The binder covers a largely hydrophobic face of the channel protein Tsx from Gammaproteobacteria, made up of neighboring β-strands, their adjoining loops and part of the N-terminal helix. The binder itself is a three-helix miniprotein of 73 residues. All structures and binding effects described here are computed and still need experimental confirmation.

Target sequence: MRKSLLALSVLATTVAIPAQAENLYTWGNMNINYLDWSNSSNDGGKDDFAYLEFEGGAGFDWGELYGFLDLEGQKDSMAASSKGSIAYKTGLGELRLYGQTYSTENLGWHVRNTVAGVSYNFSGEQWFFNPFIGAHYTNTNGFSDMNGGMAGWVTGYNFNLGEQSFSISNWNEMEFARDSAYTALSGETDDISFNGAVAFWWNATKHITTGIQYRYADNKLGQGDLDDAIIYTLKYNF

Starting binder sequence: SPPHMTQAELQEAYRQALLTAGSYEDYLDRLEAAFNRRRESLEDADESPEEAADNALLARAVRALRRYLYGDQ

Round 1 introduces L18V/L28F, which is predicted to bind far worse than the start. In helix 1, V18 leaves the edge of target L5 and L6 for target L71. In helix 2, F28 presses against target L52, which binder L65 no longer reaches. The binder appears to shift, though neither mutation can be blamed alone. The start remains the working design.

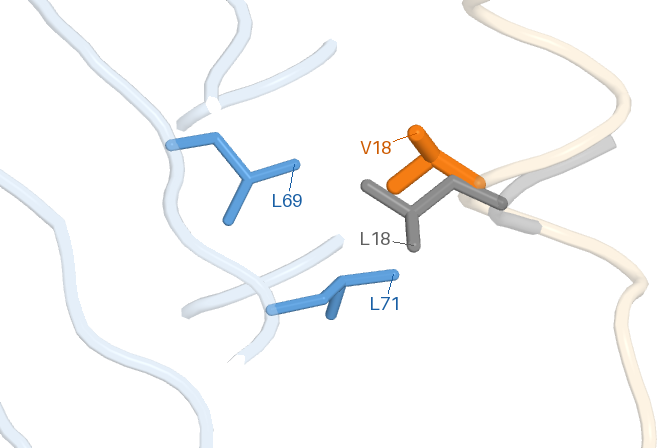
L18V near target L69 and L71, with the old binder overlaid on the new pose (old side chain gray, new one orange, target residues blue). Throughout, dashed lines are the polar contacts of just the one model drawn; only those that persist from model to model count as bonds in the text.

Round 2 tests R15L/L18Q/Y70W, and modelled binding is about equal to the working design's. In helix 1, L15 loses a marginal contact with target S9 and Q18 only grazes target F54, while position 70 in helix 3 stays off the target. Binder L19 releases target L6. These contacts seem peripheral, and the mutations are not kept.

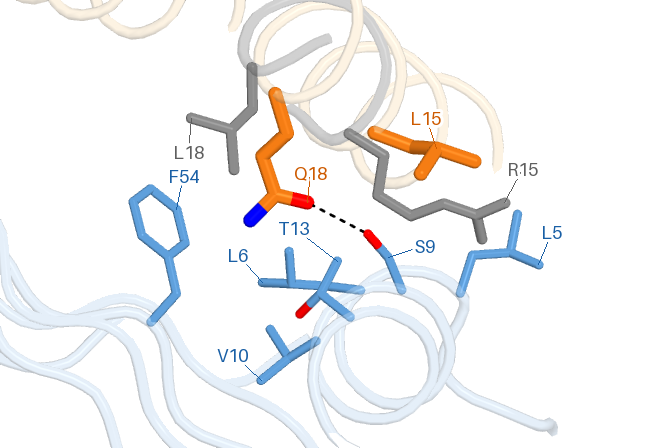
L18Q and R15L with target L5, L6, S9, V10, T13 and F54.

In round 3, Y14W/D54M/L57G sends predicted affinity sharply down. Beforehand, binder Y14 lies against target F54 and F238, D54 hydrogen-bonds to target T205, and L57 covers target I208 and L234. The variant cannot be placed reliably and is dropped. Losing the hydrogen bond and putting a flexible glycine in helix 3 may both contribute.

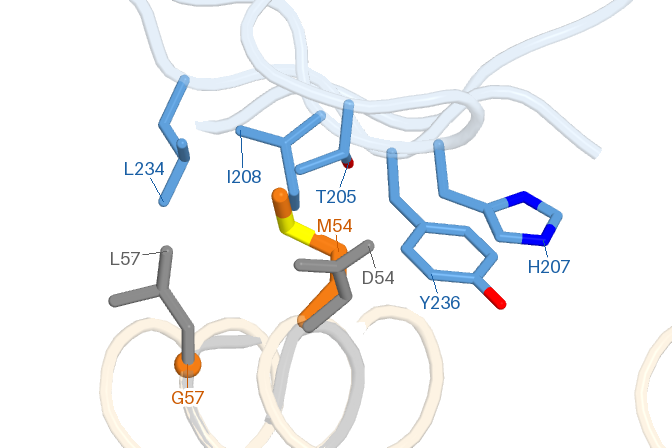
D54M and L57G overlaid on the earlier pose, near target T205, I208 and L234.

The G22Y mutant of round 4 should bind far less avidly than the working design. Binder G22 lies in a loop with no lasting target contact, and the variant has no dependable pose, so contacts do not explain the loss. The turn may need glycine's backbone freedom, and G22 stays.

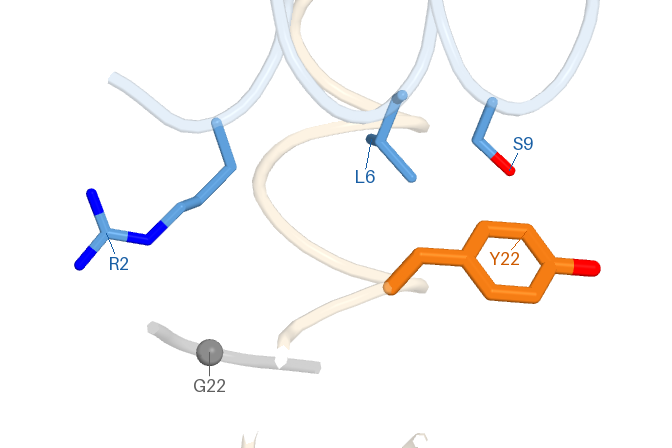
G22Y overlaid on the earlier pose, near target R2, L6 and S9.

In round 5, calculations indicate that Y24F disfavors complex formation. Binder Y24, in helix 2, rests on target L71 and M78 and hydrogen-bonds to the L71 backbone. Phenylalanine keeps that packing and adds target L52 and G73, but lacks the hydroxyl. The extra packing apparently cannot replace the hydrogen bond, and tyrosine is retained.

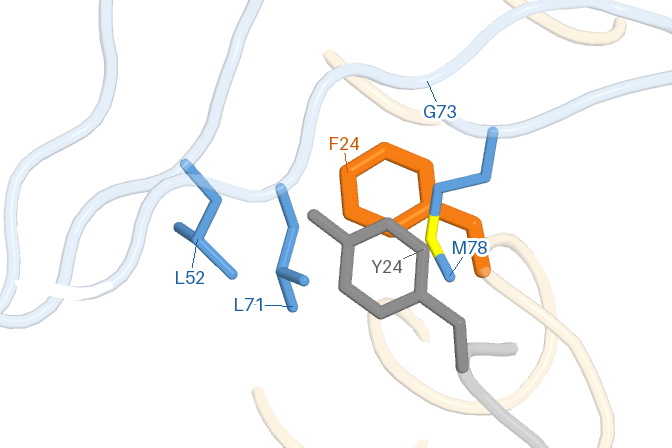
Y24F among target L52, L71, G73 and M78.

According to the prediction for round 6, T6S/Y24L binds worse than the working design. Binder position 6, in a loop, has no steady contact either way. L24 still meets target L71 and M78 but gives up the backbone hydrogen bond, again the likely cost. Neither mutation is adopted.

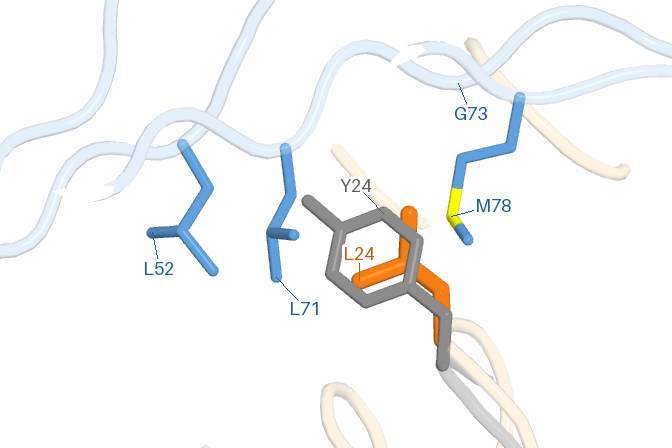
Y24L among target L52, L71, G73 and M78.

Round 7 makes L69E in the binder's helix 3, and this variant is computed to bind better. Both side chains sit against target G73. Elsewhere, binder L31 gains target L52 and binder L65 loses target A50. These contacts give no clear explanation, though a polar residue may suit the interface rim. L69E enters the working design.

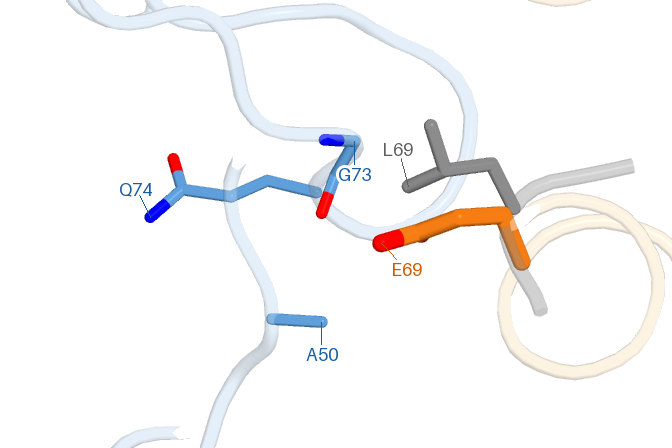
L69E beside target A50, G73 and Q74.

For F35M/Y68F, in round 8, predicted affinity is down. In helix 2, M35 holds target M30 but loses the contact that phenylalanine makes with target Y236. In helix 3, F68 keeps target Y34 and A50 and adds F49. Binder L10, L31 and L58 also shed contacts. The missing ring at 35 is a plausible but unisolated cause, and the pair is set aside.

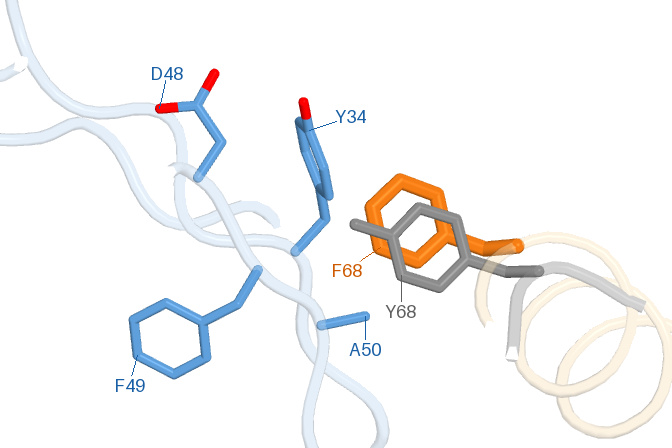
Y68F with target Y34, D48, F49 and A50.

Round 9 brings L31E/F35Y, which is expected to bind much less avidly. In the working design, both helix 2 residues lean on target M30, with L31 also reaching target L52 and F35 target Y236. No trustworthy pose emerges for the variant, which is discarded. Burying a charge in this greasy patch is probably costly, although the added hydroxyl may matter too.

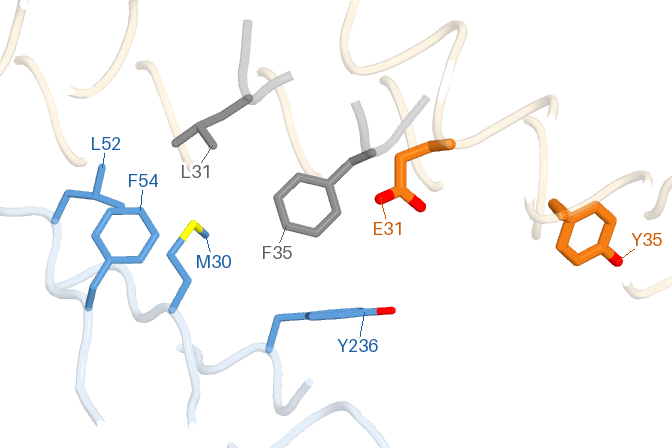
L31E and F35Y overlaid on the earlier pose, with target M30, L52, F54 and Y236.

In round 10, Y14A/N55A is calculated to favor complex formation. A14 in helix 1 gives up packing against target F238, and A55 in helix 3 loses a hydrogen bond to target Y236. However, binder Q7 and L10 gain target H207 and F238, respectively, and binder E51 forms a salt bridge with target K206. Smaller side chains may let the helices settle more favorably. Both mutations are carried forward.

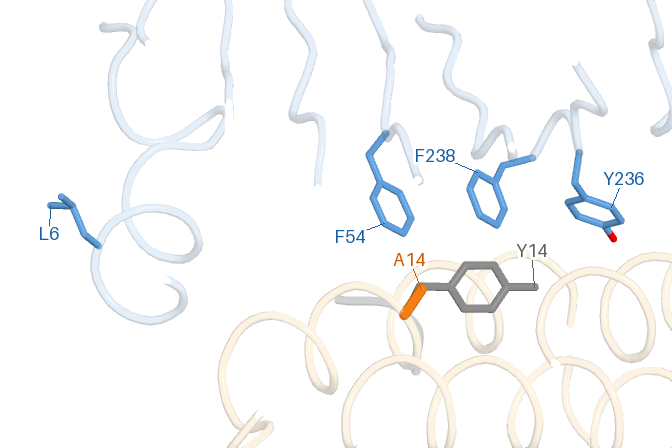
Y14A near target L6, F54, Y236 and F238.

The D46G variant of round 11 is predicted to bind much like the working design. Neither aspartate nor glycine engages the target from this binder loop, which fits the outcome. The working design is unchanged.

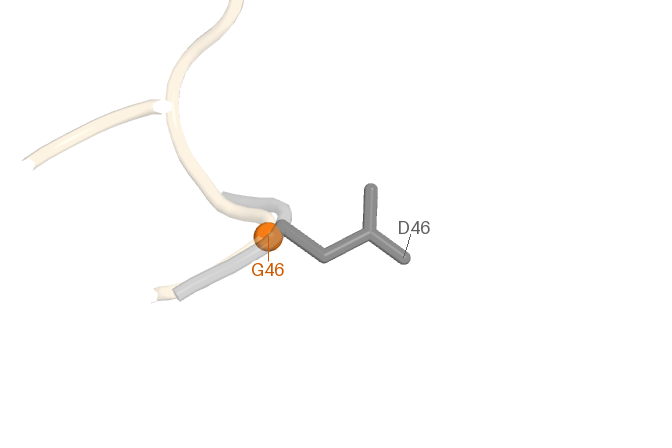
D46G, with no target residue close enough to be drawn.

Round 12 combines L18P/L19M/E69G, and next to the working design its modelled binding is far worse. Binder position 18 moves from target L69 to L6, L71 and M78, M19 makes no steady contact, and G69 lets go of target G73. Binder Q7 and Y68 also lose contacts. Proline and glycine may destabilize helices 1 and 3, and the set is rejected.

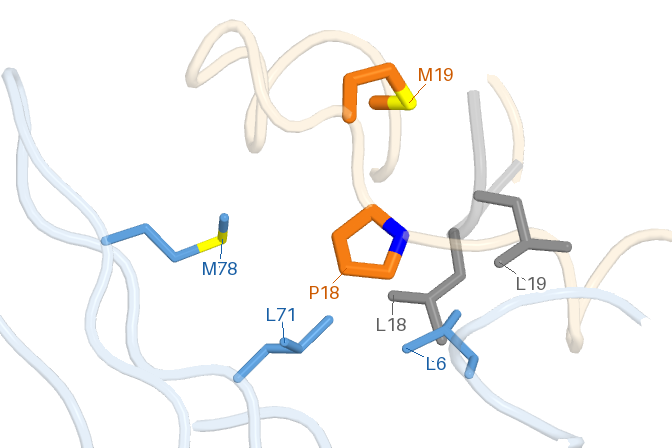
L18P and L19M near target L6, L71 and M78, with the old binder overlaid on the new pose.

With Y27L/D46G/L58M in round 13, predicted affinity goes up. In helix 3, M58 keeps target L234 and Y236 and extends to I208. In helix 2, L27 retains target L52 but releases F54 and L71, while binder A14, L18 and V62 gain target F238, F54 and I32, respectively. Since D46G alone is neutral, the gain probably comes from methionine's reach, the smaller residue at 27, or both. All three join the working design.

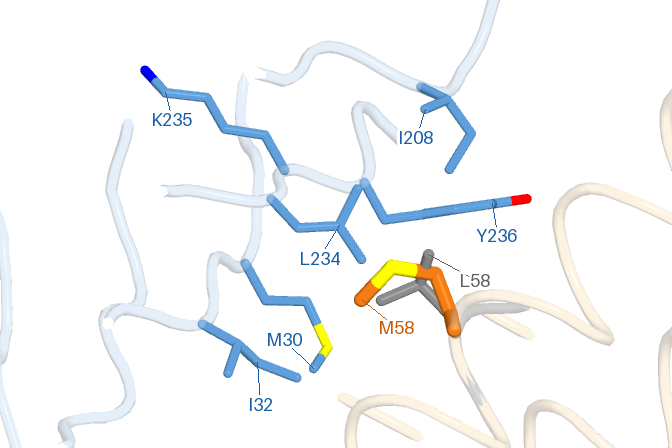
L58M among target M30, I32, I208, L234, K235 and Y236.

The round 14 mutant, L10Q/D54P/E69K, is expected to bind less avidly. Q10 in helix 1 hydrogen-bonds to target Y236 but loses F238, and K69 bonds to the backbone of target A50 and G73. P54 forfeits the hydrogen bond to target T205 and may distort helix 3, where binder E50 and E51 also lose interactions. The new bonds seem not to compensate, and nothing is kept.

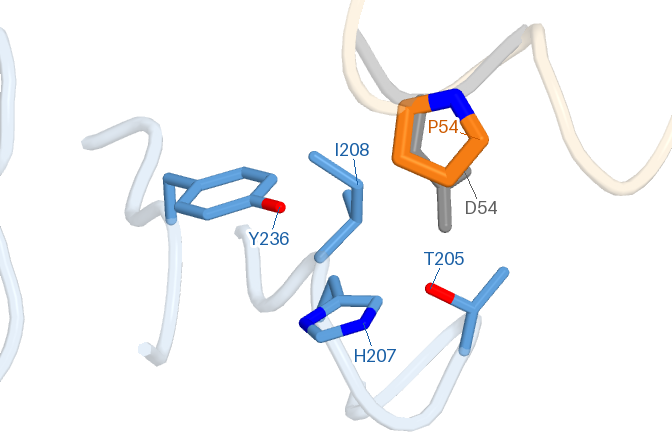
D54P beside target T205, H207, I208 and Y236.

In round 15, calculations find Y24E roughly neutral toward complex formation. Glutamate packs less widely than tyrosine but still touches target L71 and M78, and it hydrogen-bonds to the target backbone at G73 instead of L71. Alongside Y24F and Y24L, this suggests that a backbone hydrogen bond matters more here than a ring. The working design keeps Y24.

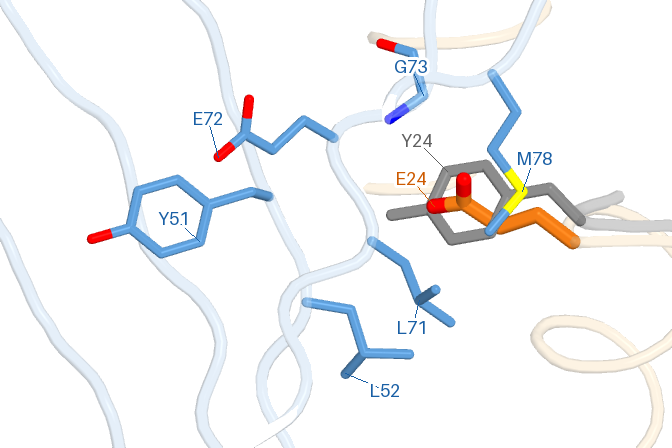
Y24E with target Y51, L52, L71, E72, G73 and M78.

The best design overall is that of round 13, which carries Y14A/Y27L/D46G/N55A/L58M/L69E. It is predicted to bind far better than the start, with a confidently modelled interface.

Final binder sequence: SPPHMTQAELQEAARQALLTAGSYEDLLDRLEAAFNRRRESLEDAGESPEEAADAALMARAVRALRRYEYGDQ

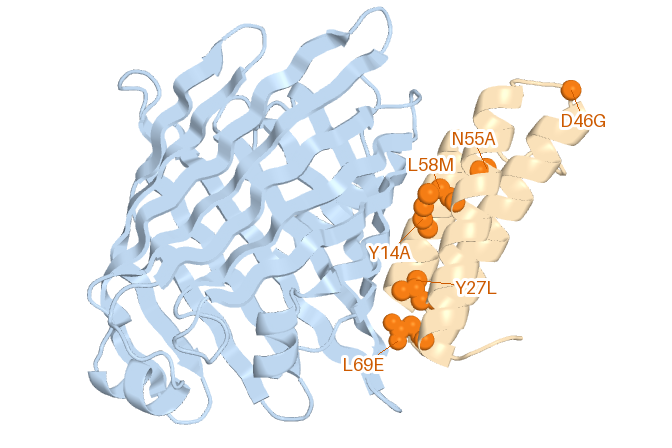
The final complex, with the target pale blue, the binder pale orange and the side chains that differ from the start as orange spheres.

The predictions favor a hydrophobic center with polar anchors around it. Binder L10, L31, F35, L57 and M58 cover target M30, F54, I208, L234, Y236 and F238, while binder L18, L27, V62, L65 and Y68 extend the nonpolar packing across the strands. At the edges, binder Q7, E51 and D54 hydrogen-bond to target Y236, H207 and T205, respectively. Binder position 24 does best with a side chain that both packs and bonds to the target backbone.

The predictions also favor glutamate at binder position 69 and, as combinations, alanines at 14 and 55 and leucine at 27 with methionine at 58. They disfavor tyrosine in place of loop G22 and purely nonpolar residues at 24. Less certainly, because these mutations come in groups, they argue against a charge at 31, added bulk at 28, loss of the ring at 35, and proline or glycine within the contacting helices.